The target is the chaperone NapD from Escherichia coli: MHTNWQVCSLVVQAKSERISDISTQLNAFPGCEVAVSDAPSGQLIVVVEAEDSETLIQTIESVRNVEGVLAVSLVYHQQEEQGEETP

The starting binder is an antibody Fv: VH: EVQLVESGGGLVKPGGSLRLSCAASGFTYYPLQEHWVRQTPEKRLEWVATISGRRNPTYFPDSVKGRFTISRDNAKNSLYLQMNSLRAEDTAVYYCARPDLKPSDDPNVLSMVWGQGTTVTVSS VL: DIVMTQTPLSLSVTPGQPASISCKSSQRLLDSLGFEHLNWYLQKPGQSPQLLIYYASNRASGVPDRFSGSGSGTDFTLKISRVEAEDVGVYYCMQDYSNKPTFGGGTKVEIK

The predicted pose of the binder on its target:
């Protein structure tokens, strides 16, 4: 049951040569998806989803701890309460 | 160039239905929430529908709940609003809106892209 | 529903002078991660709304630094340090703290 679903977006900074490897690692984290990968700017845009805020925070900390990650900025956060289901 | 284009508006009688479409181009798909917002003739902005980026949860204000449905077709990069049992107070310009996050040297990476709007008029 | 009250309803500003718009919410907008869910939009004449400020104080991509947002809890302010001709339009605050966003009534800004 996901009564307080969490969605956030992160900007992850790393050296250009590390972007591909870090992207692969981040995509392996539960609830974590790399939406945009841009090696020239050294940026990844990452969407993280979790069943609650504690799990969300733990995932964000795991992202910060990946070797080669220089900075992580939260740029979007939304809680998703129970809504109507789509067809 | 990043662009949203709404379509499907028109004149409809009370009790009628319309289906609005929002076609996106130039976007990399982001699994974030997408929205429909309307602007009344009095220029008030009213949110009318949200769909979760992943899928199932949708959200509606009480004024349209049960009458409006929002859906997304990721293969066509399109967002839809099905409007049933339309009333005069639903007359408005309808916009779709979605976030855009651009990797760049700009430290403020978030923007919200809105289309040009499509006009719905509900009148006898 | 969260009610958003904007003041003033209209504002006539000499070019180059500062402007300030207030938005007050009927409840606190602070989430568990520390984000104040108050956003500012500008709708220029004949255009769609555009995001200026998100989460009370962050400028959206491409927004000039003469725009700044501040506030917390229930009281929020948008400031324009030097109003320019292209800043004319209607400004709206909006909360997305809940899954049922609401907008303020708008503040029309004109050059005199």
């Amino acid at each position: 049951m996901h009564t307080n679903w969490q969605v956030c977006s992160l900007v992850v900074q790393a050296k250009s040569e590390r972007i591909s490897d870090i992207s692969t690692q981040l995509n392996a984290f539960p609830g974590c998806e790399v939406a945009v990968s841009d090696a020239p700017s050294g940026q990844l845009i990452v969407v993280v989803e979790a069943e609650d805020s504690e799990t969300l925070i733990q995932t964000i900390e795991s992202v910060r701890n990946v070797e080669g990650v220089l900075a992580v900025s939260l740029v979007y956060h939304q809680q998703e309460e129970q809504g109507e289901e789509t067809p | 160039e990043v662009q949203l284009v709404e379509s499907g508006g028109g004149l409809v009688k009370p009790g009628g239905s319309l289906r609005l479409s929002c076609a996106a181009s130039g976007f990399t798909y982001y699994p974030l929430q997408e929205h429909w917002v309307r602007q009344t003739p009095e220029k008030r902005l009213e949110w009318v529908a949200t769909i979760s980026g992943r899928r199932n949860p949708t959200y509606f204000p009480d004024s349209v709940k049960g009458r409006f449905t929002i859906s997304r077709d990721n293969a066509k990069n399109s967002l839809y609003l099905q409007m049933n049992s339309l009333r005069a107070e639903d007359t408005a310009v309808y916009y779709c809106a979605r976030p855009d996050l651009k990797p760049s040297d700009d430290p403020n990476v978030l923007s919200m892209v809105w289309g040009q709007g499509t006009t719905v008029t509900v009148s006898s | 529903d969260i009610v958003m009250t904007q003041t003033p309803l209209s504002l006539s500003v000499t070019p180059g002078q500062p402007a300030s718009i207030s938005c007050k919410s009927s409840q606190r907008l602070l989430d568990s991660l520390g984000f104040e869910h108050l956003n500012w939009y500008l709708q220029k004449p004949g255009q769609s709304p555009q995001l200026l400020i998100y989460y009370a104080s962050n400028r959206a991509s491409g927004v000039p630094d003469r725009f700044s947002g501040s506030g917390s809890g229930t009281d929020f302010t948008l400031k324009i340090s030097r109003v320019e001709a292209e800043d004319v339009g209607v400004y709206y605050c909006m909360q997305d703290y809940s899954n049922k966003p609401t907008f303020g009534g708008g503040t029309k800004v004109e050059i005199k």

The site runs across NapD's strands, touches a helix and continues along an acidic tail, E80 to T86. The heavy chain covers the hydrophobic V36, I45 and V47, the acidic E33 and E49, and much of the tail, while the light chain gathers around NapD L74 to Q79. Antibody residues are labelled heavy or light, and unlabelled residues are NapD's. Numbering is sequential along each chain and follows no antibody scheme. All structures here are computed, and every binding outcome is a prediction drawn from them, not a measurement.

The first variant makes heavy P31->H in CDR-H1, where the proline rests against NapD V47. It would seem that this leaves predicted affinity lower, though with some doubt. The histidine only grazes V7, E33 and E49, so its larger, polar ring may fit this spot poorly. The starting design remains the parent, the best so far against which each variant is judged.

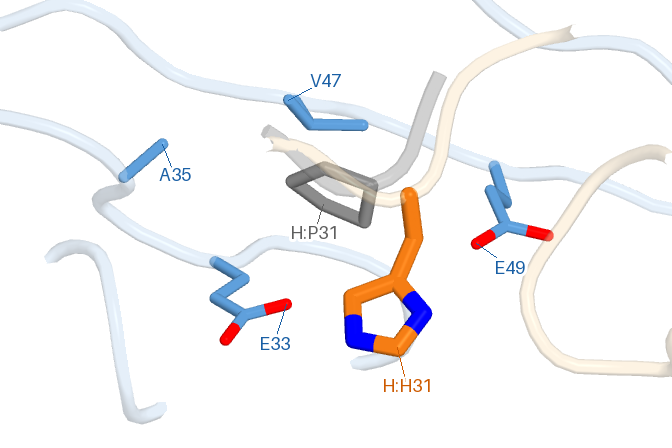
Heavy P31->H near NapD E33, A35, V47 and E49, with the old side chain gray, the new one orange and target residues blue. In every panel, a dashed line is a polar contact in that particular model; the text goes by what most predictions agree on, which may be fewer bonds.

Heavy Q33->E puts a charge on a CDR-H1 side chain lying against Q78. What happens to predicted binding is that it stays about level. The glutamate keeps that contact and adds a hydrogen bond to Q78, perhaps just repaying the cost of partly burying a charge.

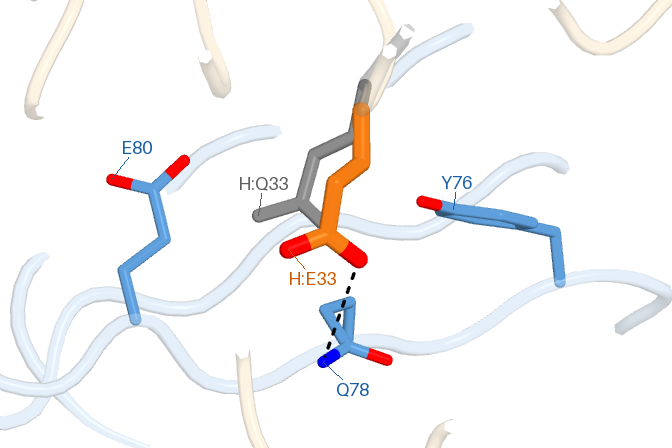
Heavy Q33->E beside NapD Y76, Q78 and E80.

The next variant pairs heavy Q33->E, at the Q78 contact, with heavy G53->R, at a CDR-H2 glycine with no steady partner. The computed binding call is essentially no change. The glutamate stays against Q78, and the arginine reaches V47 and forms salt bridges with NapD E33 and E49. Heavy R54 loses its own bridge to NapD E33, suggesting that the arginines compete.

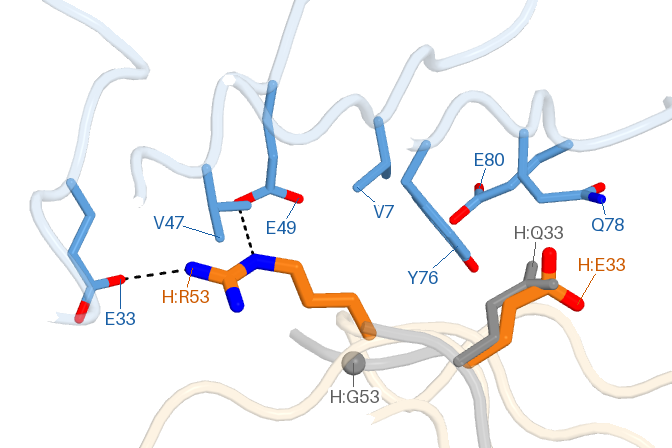
Heavy G53->R and Q33->E among NapD E33, V47, E49 and Q78.

Heavy P31->V replaces the proline on V47, while heavy N56->G removes a CDR-H2 side chain that brushes T86. It would seem that the pair leaves predicted affinity about where it was. Neither new residue holds a steady contact, but heavy Y30 gains a hydrogen bond to E49 and heavy L110 meets Y76, which may compensate.

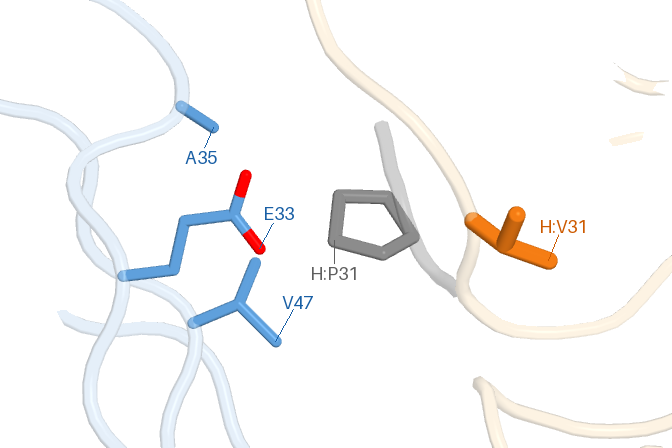
Heavy P31->V near NapD E33, A35 and V47.

Heavy N56->G, beside T86, now comes with heavy D106->G, at a CDR-H3 position with no steady target contact. What happens to modelled binding is that it goes up. Neither glycine engages NapD, so the contacts do not explain the gain. Removing a negative charge near an acidic target, or freeing a loop, might help. This variant becomes the parent, carrying both mutations forward.

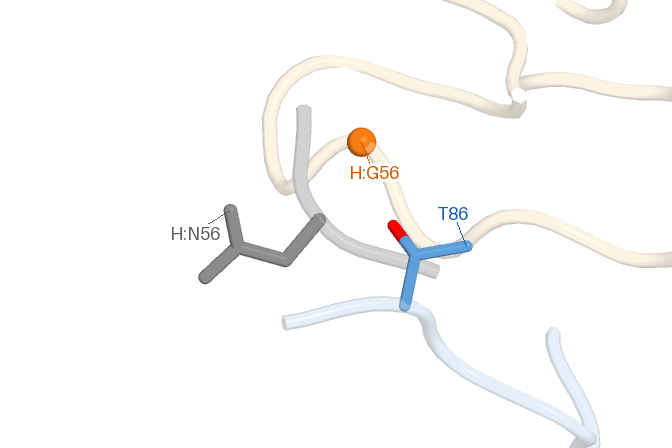
Heavy N56->G beside NapD T86.

In this parent, the backbone of heavy G53 hydrogen-bonds to E80, and heavy D100 in CDR-H3 has no steady partner. The computed binding call for heavy G53->I with heavy D100->E is a loss. Neither replacement finds a lasting contact, and the backbone bond disappears. A branched side chain may disturb CDR-H2 while offering nothing in return, though either mutation could be responsible.

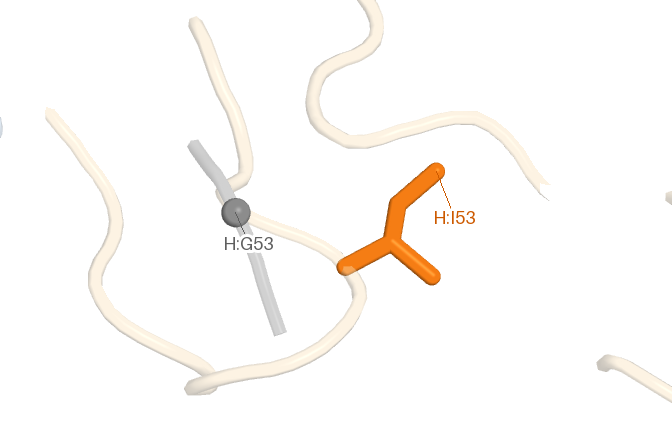
Heavy G53->I, with the old binder laid onto the new pose and no target residue close enough to draw.

Heavy G53->R alone replaces the same E80-bonded glycine. It would seem to leave predicted affinity roughly unchanged. The arginine bridges to NapD E33 and E49 and touches V47, but the E80 bond goes, as does the backbone bond from heavy R54 to E49. This looks like an even trade.

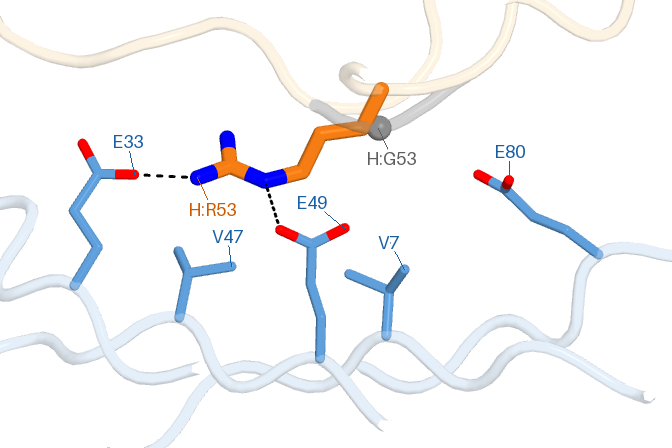
Heavy G53->R among NapD V7, E33, V47, E49 and E80.

Heavy T58->D alters a CDR-H2 residue skimming E84 to T86, and light N99->L alters a CDR-L3 residue hydrogen-bonded to the backbone of Q79 and E81. Predicted binding goes down sharply. Leucine touches Q78 but its side chain cannot make those bonds, and aspartate sits loosely by T86 and P87. Lost hydrogen bonds and repulsion from the acidic tail could both contribute.

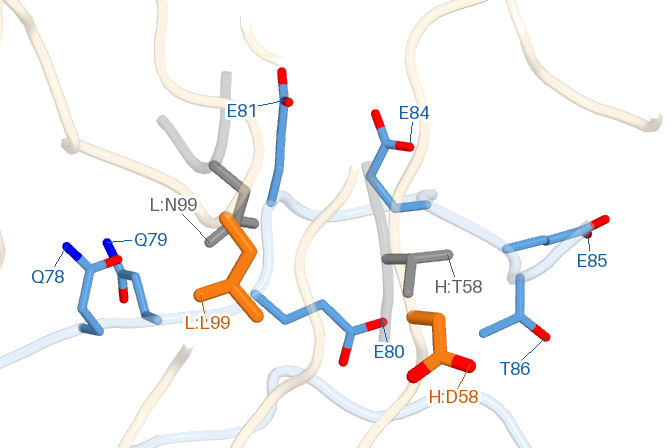
Light N99->L and heavy T58->D along NapD Q78 to E81 and E84 to T86.

Heavy S52->R replaces a CDR-H2 serine hydrogen-bonded to E80, and heavy P103->L replaces a CDR-H3 proline nestled among V36, D38, Q43 and I45. The modelled binding call is a loss. Leucine keeps the proline's partners, while arginine leaves E80 for V7, Q78 and the Q79 backbone. The cost may lie in that exchange or in losing proline's rigidity.

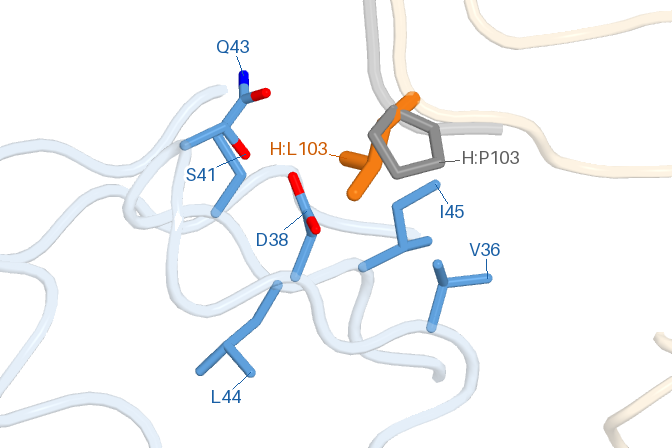
Heavy P103->L against NapD V36, D38, Q43 and I45.

Heavy T28->V changes a CDR-H1 contact with V36, and heavy R54->Q changes the CDR-H2 arginine that bridges to NapD E33 and E49. It would seem that together they leave predicted affinity slightly lower. Valine touches A35 and V36, and glutamine still hydrogen-bonds to both acidic residues, reaching E49 through the backbone. Those bonds may soften the loss of charge pairing.

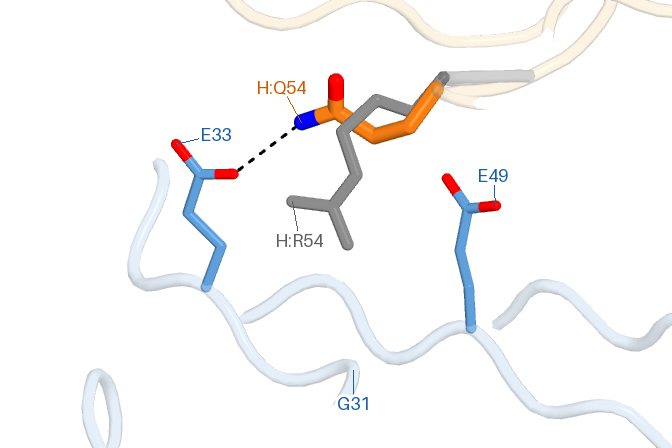
Heavy R54->Q near NapD G31, E33 and E49.

Heavy S52->K changes only the serine bonded to E80. What happens to computed binding is that it falls a long way. Lysine bonds to Q78 and the Q79 backbone instead, and heavy G53 and heavy P57 also lose E80. The long side chain probably unsettles the local fit without adequate compensation, so a positive charge near an acid is no guarantee of a salt bridge.

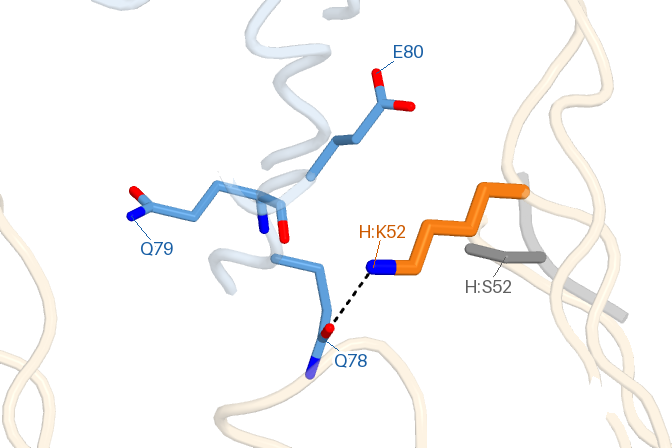
Heavy S52->K beside NapD Q78, Q79 and E80.

Heavy Q33->E and heavy S52->R change the residues touching Q78 and E80, respectively. The predicted binding call is a loss. The glutamate keeps Q78 and bonds to Y76, while the arginine reaches W5, V7 and the Q79 backbone. The antibody shifts on NapD, and the new contacts apparently fail to make up for those lost at E80.

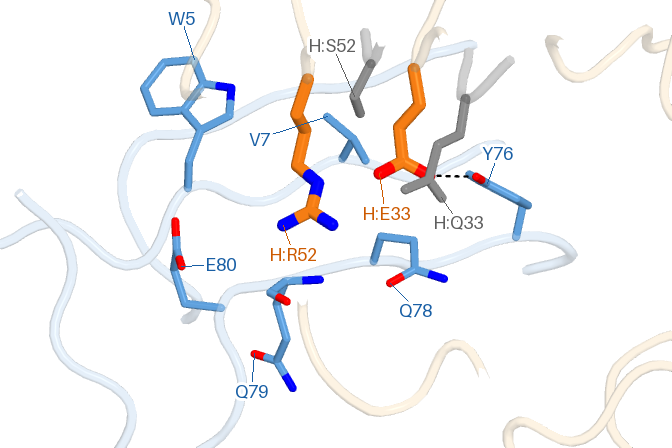
Heavy S52->R and Q33->E among NapD W5, V7, Y76 and Q78 to E80.

Heavy S52->R, at the E80 contact, next accompanies light L33->T, at a CDR-L1 leucine lying against I57, L74 and H77. It would seem that predicted affinity stays about where it was. Threonine only grazes H77, while arginine spreads across W5, V7, Q78 and Q79. That broad contact may offset the losses, but the two effects cannot be separated.

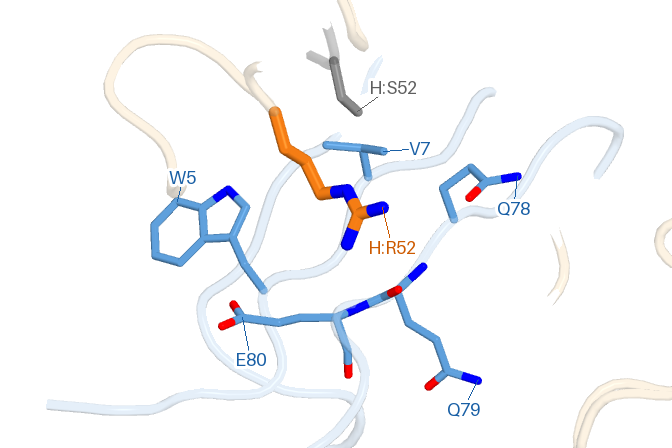
Heavy S52->R with NapD W5, V7 and Q78 to E80.

Another variant combines heavy S52->R with heavy P103->K, replacing the serine on E80 and the proline on V36, D38, Q43 and I45. Modelled binding drops steeply. The antibody sits differently, with arginine at Q78 and Q79, and lysine forming a salt bridge to D38 but abandoning the proline's other partners. A charge pair is plausibly a poor substitute for covering hydrophobic surface.

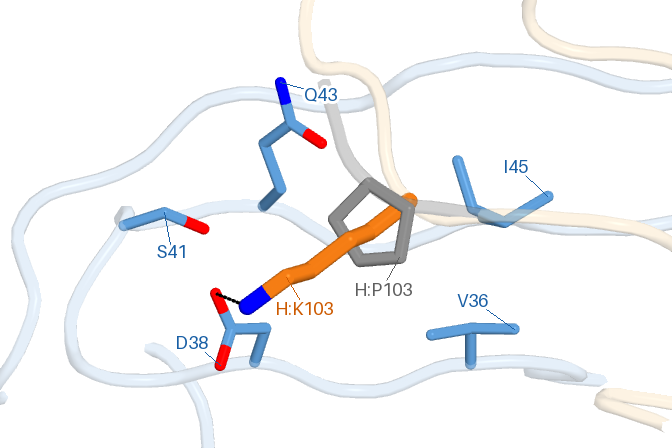
Heavy P103->K near NapD V36, D38, Q43 and I45.

Heavy Q33->E, against Q78, is joined by heavy G53->Q, at the glycine whose backbone bonds to E80. The computed binding call is a loss. The glutamate only brushes Y76 and Q78, and the glutamine finds no steady partner. As with isoleucine, giving up the E80 bond without a replacement may be the cost.

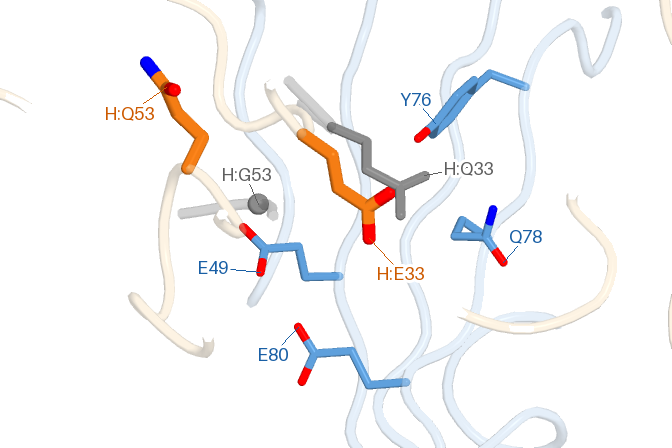
Heavy Q33->E and G53->Q near NapD E49, Y76, Q78 and E80.

Heavy P57->Y replaces a CDR-H2 proline that leans on E80. It would seem to leave predicted affinity slightly higher. Tyrosine lies along Q82 and G83, and neighbouring heavy T58 gains a hydrogen bond to the E84 backbone. The broad ring probably gives the tail a surface to settle on. This variant becomes the parent.

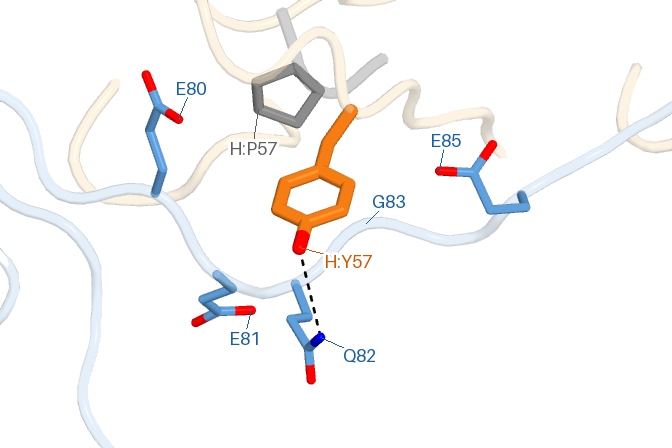
Heavy P57->Y along NapD E80 to G83 and E85.

In the new parent, heavy Q33 touches and hydrogen-bonds to Q78, while heavy G56 has no steady contact. What happens to predicted binding with heavy Q33->E and the reversion heavy G56->N is that it edges up. Glutamate keeps the Q78 contact without the bond, and asparagine makes a backbone hydrogen bond to T86. A longer hold on the tail may help, though neither mutation is tested alone on this parent. Both are carried forward.

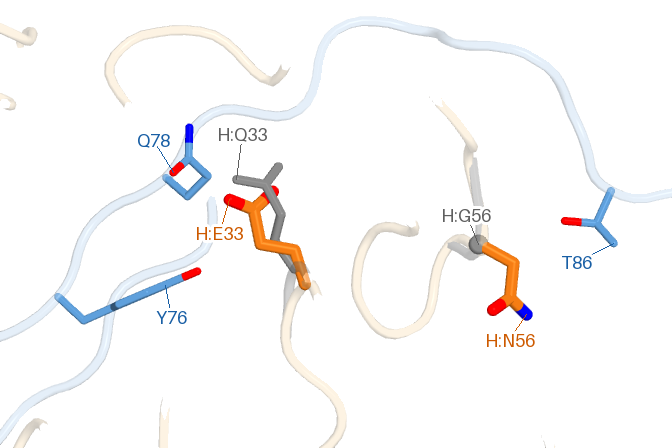
Heavy G56->N and Q33->E with NapD Y76, Q78 and T86.

Heavy Y57->A trims the ring lying on Q82, G83 and E85, and heavy P103->L replaces the proline on V36, D38 and I45. The modelled binding call is a loss. Alanine scarcely reaches G83, and leucine touches V36, Q43 and I45. Backbone bonds from heavy N56 to T86 and heavy S104 to Q43 disappear, suggesting that both loops sit less well. The parent stands.

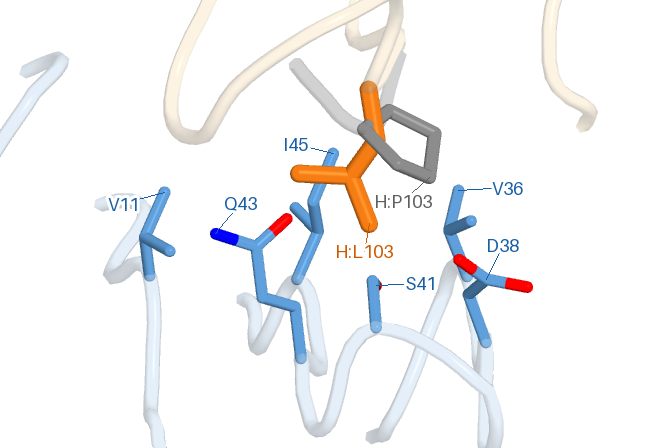
Heavy P103->L among NapD V11, V36, D38, Q43 and I45.

The best design overall carries heavy Q33->E, heavy P57->Y and heavy D106->G. It is predicted to bind far better than the start, with a confidently modelled interface.

Its sequence is: VH: EVQLVESGGGLVKPGGSLRLSCAASGFTYYPLEEHWVRQTPEKRLEWVATISGRRNYTYFPDSVKGRFTISRDNAKNSLYLQMNSLRAEDTAVYYCARPDLKPSDGPNVLSMVWGQGTTVTVSS VL: DIVMTQTPLSLSVTPGQPASISCKSSQRLLDSLGFEHLNWYLQKPGQSPQLLIYYASNRASGVPDRFSGSGSGTDFTLKISRVEAEDVGVYYCMQDYSNKPTFGGGTKVEIK

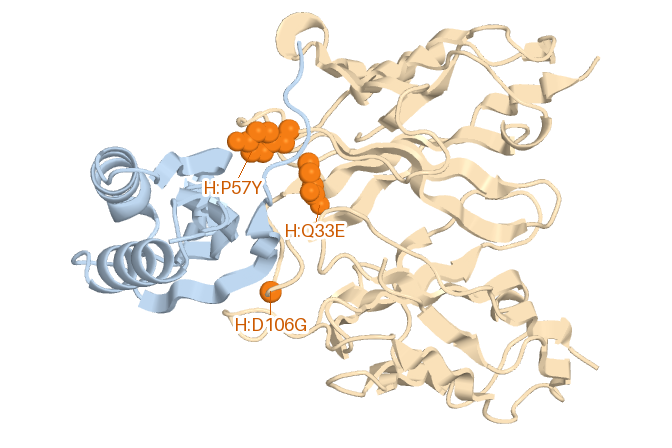
The whole final complex, with NapD pale blue, the antibody pale orange and side chains that differ from the start as orange spheres.

The predictions favor a binder that covers NapD's hydrophobic strands while following its tail. On the strands, that means nonpolar side chains at heavy L101, P103 and V109 around NapD I45, with heavy Y30 on V47 and a positive heavy R54 facing NapD E33. Light F35 and Y55 supply aromatic contacts around NapD L74 to H77, although most of these positions go untested. Along the tail, the favored arrangement is small residues at heavy 52 and 53, an aromatic ring at heavy 57, and neutral hydrogen-bonding residues at heavy 56, 58 and 59 and light 99. Heavy E33 against Q78 and heavy G106 belong to the preferred combination, but each arrives with another mutation.

The predictions disfavor lysine at heavy 52, and arginine at heavy 52 or 53 at best breaks even. They also disfavor the combinations that replace heavy P103, put isoleucine or glutamine at heavy 53, or add an acid at heavy 58 while removing the light N99 amide. A new salt bridge brings no predicted gain here when it displaces contacts the loops already make.